# Mutating a minibinder against a HipA domain-containing protein

The starting design was an 82-residue minibinder that laid a helix and a strand against its target, a HipA domain-containing protein from Burkholderiaceae.

Target sequence, possibly a single domain: MDYTSMLRLTGFMTRDVREILKAYERCVFNVIFHNRDDHAKNFSFRMNDRGHWRFSPAYGLTFSEGPGGEHQMDICGEGRTPAKADLLKLASQTNIKRVDAIAAIERISAVAADFTKTARRFPIRKATVEQIAKKIDTNRSRMA

Starting design: GADDFDLDEQIRAQERRARKNKSARKRFKKAARLLRRVLRRFGSDSFLFLLELDDDTKDVVVGVYDGDDPELRRAVLAELER

Predicted starting complex, target first:
Amino acid sequence: MDYTSMLRLTGFMTRDVREILKAYERCVFNVIFHNRDDHAKNFSFRMNDRGHWRFSPAYGLTFSEGPGGEHQMDICGEGRTPAKADLLKLASQTNIKRVDAIAAIERISAVAADFTKTARRFPIRKATVEQIAKKIDTNRSRMA
Amino acid sequence: GADDFDLDEQIRAQERRARKNKSARKRFKKAARLLRRVLRRFGSDSFLFLLELDDDTKDVVVGVYDGDDPELRRAVLAELER
Repeated sequence: MDYTSMLRLTGFMTRDVREILKAYERCVFNVIFHNRDDHAKNFSFRMNDRGHWRFSPAYGLTFSEGPGGEHQMDICGEGRTPAKADLLKLASQTNIKRVDAIAAIERISAVAADFTKTARRFPIRKATVEQIAKKIDTNRSRMA
Repeated sequence: GADDFDLDEQIRAQERRARKNKSARKRFKKAARLLRRVLRRFGSDSFLFLLELDDDTKDVVVGVYDGDDPELRRAVLAELER
């Protein structure tokens, strides 16, 4: 399973490019925030009582190295060091406008830049925060 | 194919669990028809689906799994037989 297949499935089920963009943003989040336990099962769909399909809200978003230090779902063949070029290639394969892909990458990268400041508001060990922040900063450096 | 059989088993299991809820049963059948079209479009080995009813929202929820994972396949089938 890879992100290209997941985003194409999203488009087929929802028939709505805005839902595909939500799934793309989930991928960008998982890459930047170092959630490598990104199983296909964390991507689900809901049909409401009117029969309309939507991409489900996020759940299971955690910092994780994943088995073997790779994403469970690769980004256009890259599971270890996905970079901006890989995310832009994903967008081009899944009917996402390049400007929307760049905006998503920039927005989520900016949120991630404040990780340490945000994390200090919670009772998390300093060493744990620093470990996570180092991985996030490394991932963000590949988005430039 | 085997993926079509898996969906039929899930429909039967969810119909048993939702026998007092005709709307839920109708939506499971509608979801299964769409998922069969997905499997024909993308290949029957591309995905494994788990259909559930969210009792709070009454939404039909479709979990998506890697269709090529044989341990997940066995686990889903075992769950449906309980």

The binder's second helix covered a hydrophobic patch formed by target Leu9, Phe12, Met13, Met47 and Trp53. Its second strand paired with the target's backbone at Lys41, Phe45 and Met47, while binder Asp54 and Asp59 formed salt bridges with target Arg46.

All structures and outcomes described here came from computation, not from experiment. Each candidate was made from the current lead, the best design so far, and compared with it.

## Lysine 30 to isoleucine and leucine 35 to methionine

In the binder's second helix, Lys30 rested on target Met47, and Leu35 grazed target Met13. Mutating both left predicted binding essentially unchanged, and neither mutation was kept. Ile30 retained the old contact and Met35 lay more fully against target Met13, without evident net benefit.

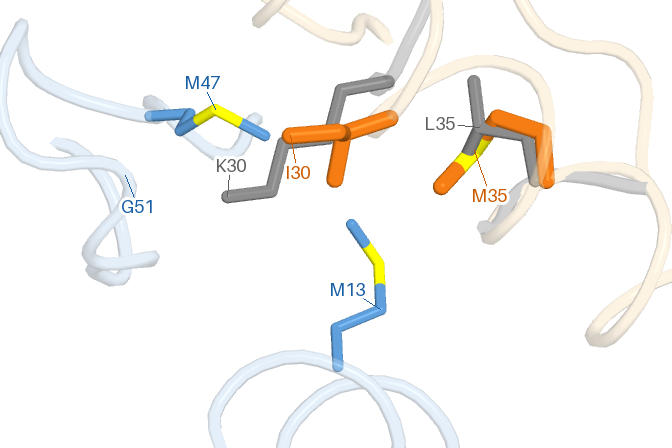
Lysine 30 to isoleucine and leucine 35 to methionine, with old side chains gray, new ones orange, and target Met13, Met47 and Gly51 blue. Each close-up shows one of several predicted models, with close polar atoms joined by dashes; the text follows the consensus of the predictions, so the two can differ.

## Arginine 27 to methionine

Arg27, in the same helix, lay against target Met47 and Asp49. The methionine candidate was predicted to bind more tightly and became the current lead. Met27 touched the same residues, while binder Ala31 reached target Met47 and binder Val64 gained a backbone hydrogen bond to target Phe43. A nonpolar side chain may have better suited the neighboring target methionine.

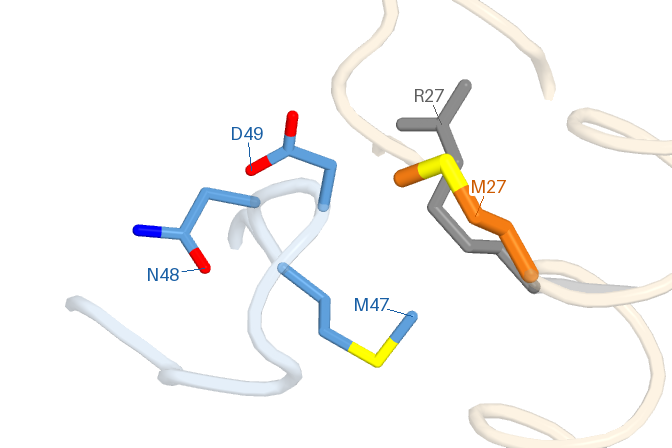
Arginine 27 to methionine, beside target Met47, Asn48 and Asp49.

## Aspartate 55 to proline

Asp55 occupied a binder loop and had no lasting contact with the target. The calculation was indifferent to proline, which was not adopted. Pro55 likewise made no steady contact, probably explaining the neutral result.

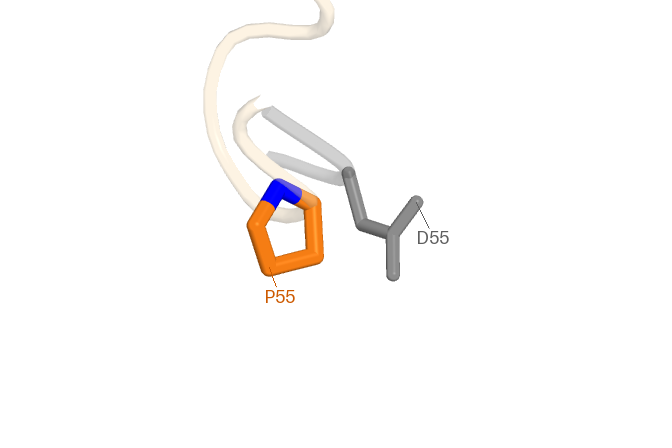
Aspartate 55 to proline, with no target residue near enough to show.

## Phenylalanine 42 to methionine

Phe42, in the binder's second helix, leaned on target Arg8 and Phe12. Methionine was disfavored by the calculation and discarded. Met42 kept both partners and added target Leu9, but neighboring helix contacts and the backbone bond to target Phe43 disappeared. A rigid aromatic ring may have supported this region better than a flexible chain.

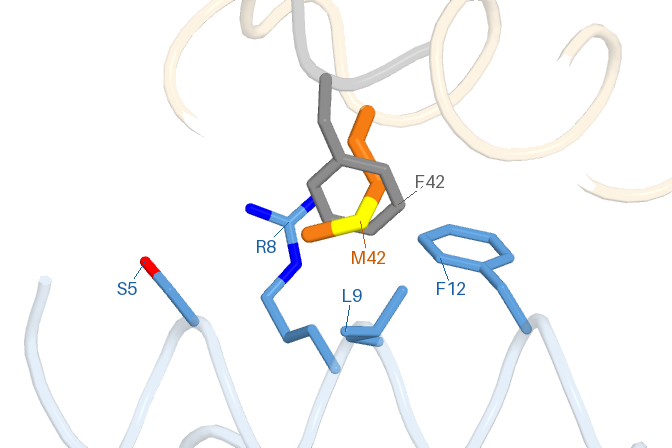
Phenylalanine 42 to methionine, near target Ser5, Arg8, Leu9 and Phe12.

## Leucine 34 to lysine and glycine 63 to asparagine

Leu34 in the binder's helix contacted target Met13 and Trp53, while Gly63 in its strand brushed target Phe43 and Ser44. The double mutation was computed to be favorable and was carried forward.

Lys34 preserved the packing, extended it to target Phe12, and hydrogen-bonded to the backbone of target Phe12 and Met13. Asn63 only skimmed target Ser44. Lysine's hydrocarbon stem and polar tip plausibly outweighed repulsion from nearby target Arg15, although the two mutations were not separated.

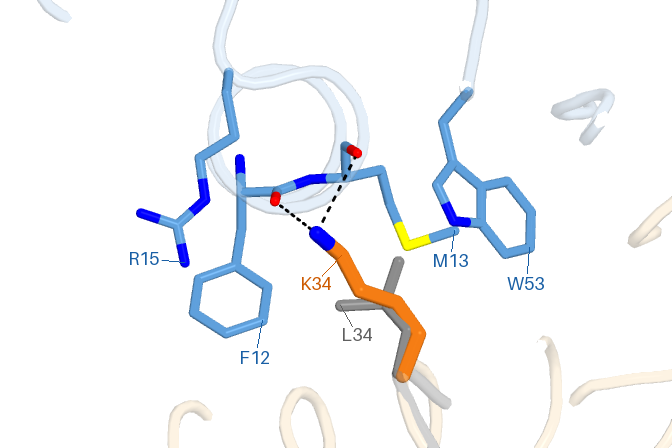
Leucine 34 to lysine, among target Phe12, Met13, Arg15 and Trp53.

## Alanine 31 to valine and aspartate 59 to glutamate

Binder Ala31 faced target Met47 and Trp53 from the helix. On the strand, Asp59 paired with target Arg46 and touched target Met47 and Asn48. The calculation favored this candidate, making it the current lead.

Val31 met the same partners with more bulk, and Glu59 formed salt bridges with both Arg46 and Arg54 of the target. Fuller packing and longer reach could each have contributed.

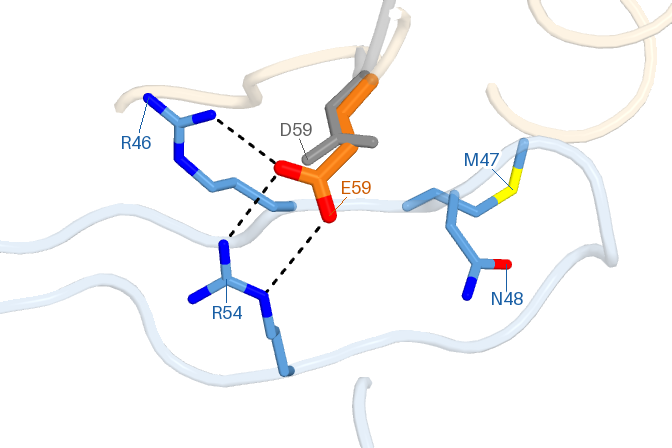
Aspartate 59 to glutamate, alongside target Arg46, Met47, Asn48 and Arg54.

## Valine 31 to alanine and arginine 41 to valine

Along the binder's helix, Val31 sat against target Met47 and Trp53, and Arg41 against target Phe12. With both shortened, the candidate was predicted to bind more weakly and was dropped. Ala31 and Val41 kept those partners, but perhaps buried less of their surface.

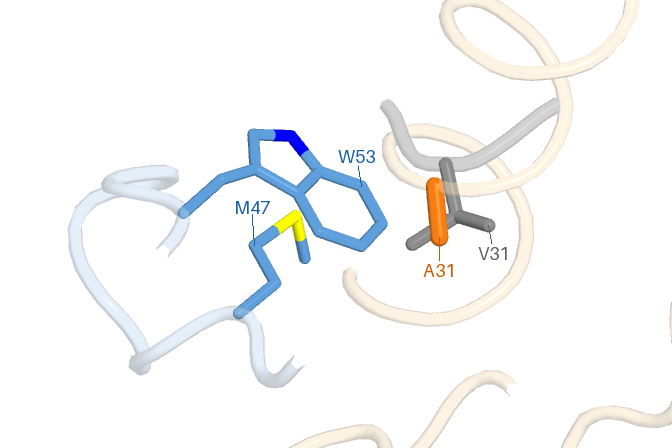
Valine 31 to alanine, facing target Met47 and Trp53.

## Glutamine 14 to leucine and serine 46 to isoleucine

Gln14, in the binder's first helix, made no persistent target contact, and loop residue Ser46 grazed target Met1. Together the mutations were computed to be unfavorable, so the current lead stood. Leu14 remained unengaged, while Ile46 settled against target Met1 and binder Asp66 lost its hydrogen bond to that residue's backbone. The added packing may not have repaid this loss.

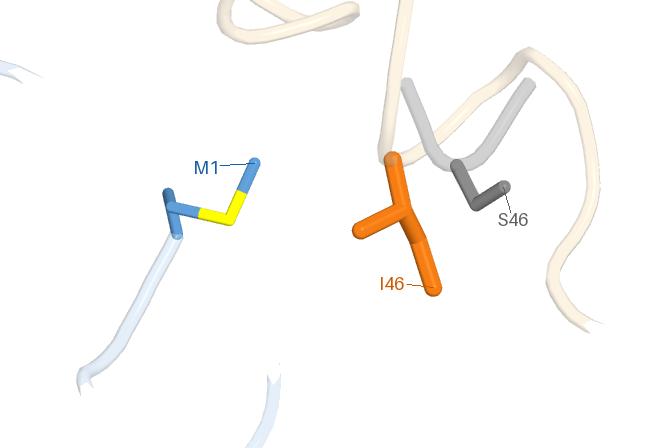
Serine 46 to isoleucine, next to target Met1.

## Valine 31 to phenylalanine and tyrosine 65 to tryptophan

Binder Val31 touched target Met47 and Trp53, while strand residue Tyr65 lay against target Lys41. Enlarging both was strongly disfavored by the calculation, and the candidate was set aside. No reliable binding arrangement emerged, leaving no contacts to interpret. Crowding at either position was a possible cause.

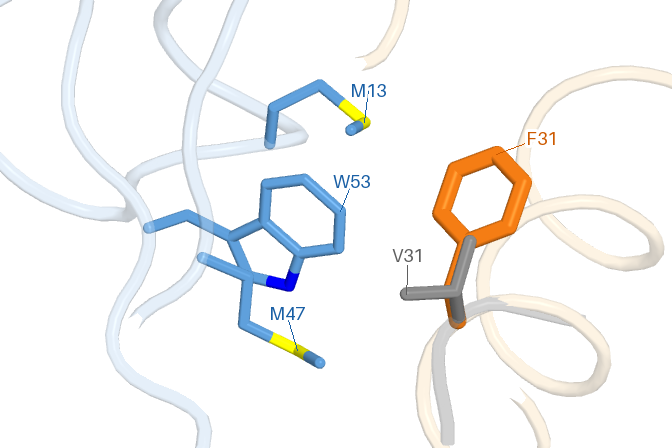
Valine 31 to phenylalanine, near target Met13, Met47 and Trp53.

## Glutamate 59 to leucine and aspartate 66 to phenylalanine

Binder Glu59 bridged target Arg46 and Arg54, and loop residue Asp66 hydrogen-bonded to the backbone of target Met1. The candidate was predicted to bind far more weakly and was not kept. It could not be placed on the target with confidence. Neither nonpolar replacement could supply the former polar interactions, which may explain the decline.

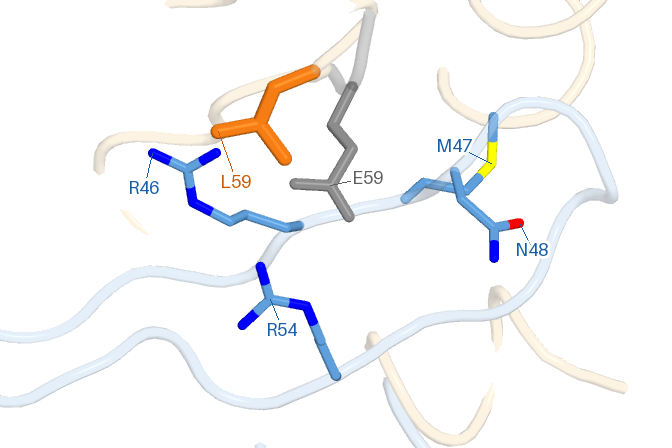
Glutamate 59 to leucine, overlaid on the earlier design's pose beside target Arg46, Met47, Asn48 and Arg54.

## Glutamate 59 to proline

Besides forming its salt bridges, binder Glu59 lay along target Arg46, Met47 and Asn48. Proline alone was computed to be highly unfavorable, and glutamate stayed. Pro59 touched only target Arg46, and binder Thr57 lost its hydrogen bond to that arginine. The missing charge probably mattered, though proline may also have distorted the strand.

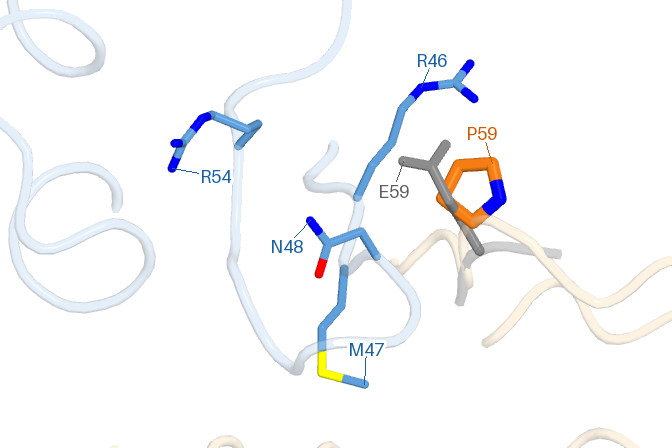
Glutamate 59 to proline, with target Arg46, Met47, Asn48 and Arg54.

## Valine 38 to isoleucine and aspartate 66 to lysine

Val38 in the binder's helix covered target Leu9 and Phe12, while binder Asp66 held the backbone of target Met1. The calculation disfavored the pair, which was discarded. Ile38 exchanged target Phe12 for Met13, and binder Arg37 also lost contact with that ring. Lys66 touched target Met1 without the hydrogen bond. Either disturbance could have been responsible.

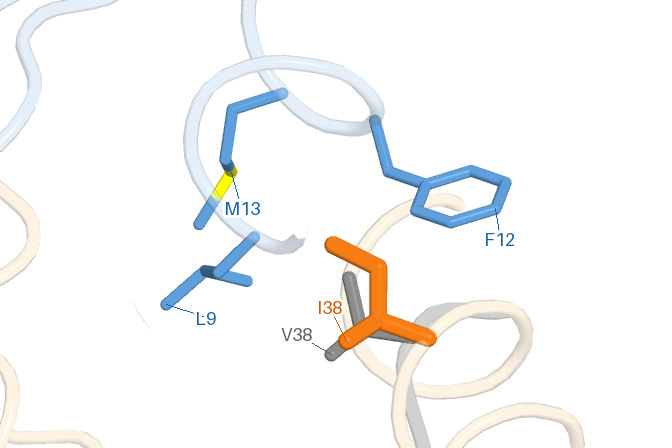
Valine 38 to isoleucine, beside target Leu9, Phe12 and Met13.

## Glutamate 59 to arginine and tyrosine 65 to arginine

Both binder strand residues faced basic partners: Glu59 met target Arg46 and Arg54, and Tyr65 met target Lys41. Much weaker binding was predicted, and the current lead remained. The calculation gave no trustworthy arrangement of the complex, but repulsion between positive charges was a reasonable inference.

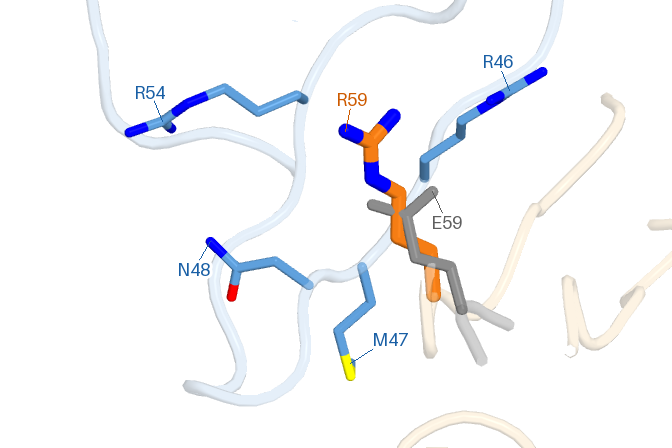
Glutamate 59 to arginine, near target Arg46, Met47, Asn48 and Arg54.

## Lysine 34 to glutamate and valine 38 to alanine

Binder Lys34 bonded to the backbone of target Phe12 and Met13, and binder Val38 contacted target Leu9 and Phe12. This combination was computed to be unfavorable and went no further. Glu34 gained a salt bridge with target Arg15 but gave up the backbone bonds, while Ala38 no longer reached target Leu9. The new charge pair apparently did not offset the losses.

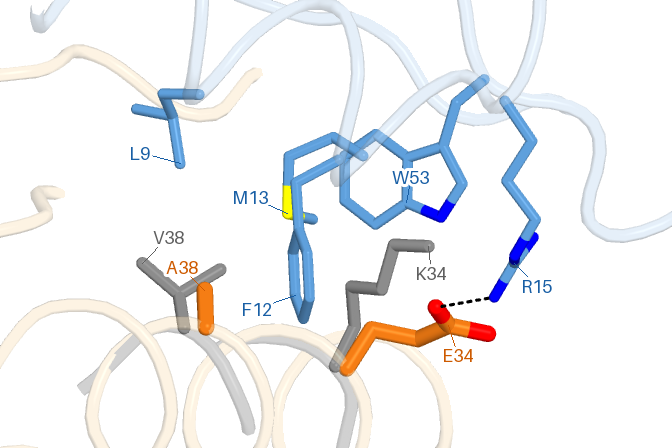
Lysine 34 to glutamate and valine 38 to alanine, among target Leu9, Phe12, Met13, Arg15 and Trp53.

## Lysine 34 to leucine and phenylalanine 42 to glutamate

Binder Lys34 engaged target Phe12, Met13 and Trp53, while binder Phe42 rested on target Arg8 and Phe12. The calculation strongly disfavored the candidate, and it was dropped. Leu34 packed without hydrogen-bonding to the target's backbone, and Glu42 scarcely reached target Phe12. The lost bonds and a charge beside the hydrophobic patch may both have hurt.

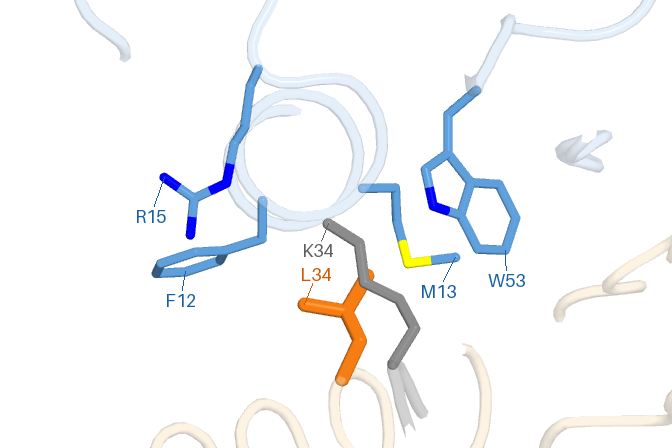
Lysine 34 to leucine, facing target Phe12, Met13, Arg15 and Trp53.

## Valine 31 to alanine

Binder Val31, which contacted target Met47 and Trp53, was now mutated alone. The candidate was predicted to bind more weakly, so valine was retained. Ala31 kept both partners, but binder Val64 lost its backbone bond to target Phe43. This comparison isolated a contribution from valine, probably through better filling of the space.

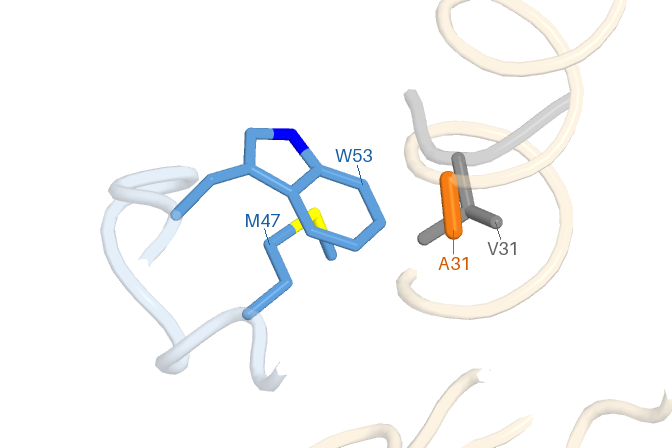
Valine 31 to alanine, against target Met47 and Trp53.

## The final design and what the target wants

The best design combined arginine 27 to methionine, alanine 31 to valine, leucine 34 to lysine, aspartate 59 to glutamate and glycine 63 to asparagine. It was predicted to bind far more tightly than the starting design, with a confidently modelled interface.

Final sequence: GADDFDLDEQIRAQERRARKNKSARKMFKKVARKLRRVLRRFGSDSFLFLLELDDDTKEVVVNVYDGDDPELRRAVLAELER

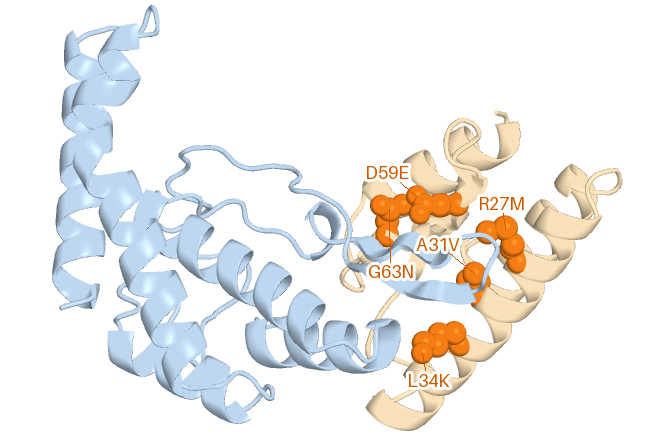
The final complex, with the target pale blue, the binder pale orange and side chains that differ from the start as orange spheres.

The predictions favored a binder helix fitted closely to the target's hydrophobic patch, with methionine at 27, valine at 31 and an aromatic ring at 42. Valine at 38 and a lysine at 34 that reached the target's backbone also appeared preferable, though both were tested only in paired mutations.

The favored designs kept backbone pairing through binder Val60, Val62 and Val64. They presented acidic side chains at 54 and 59 to target Arg46, with Glu59 also reaching target Arg54, and retained Asp66 as a hydrogen-bond acceptor for target Met1.

The predictions argued against alanine at binder position 31, methionine at 42 and especially proline at 59. Paired mutations further cautioned against bulkier rings at 31 and 65, a charge at 42, and nonpolar or positive replacements for the acids at 59 and 66.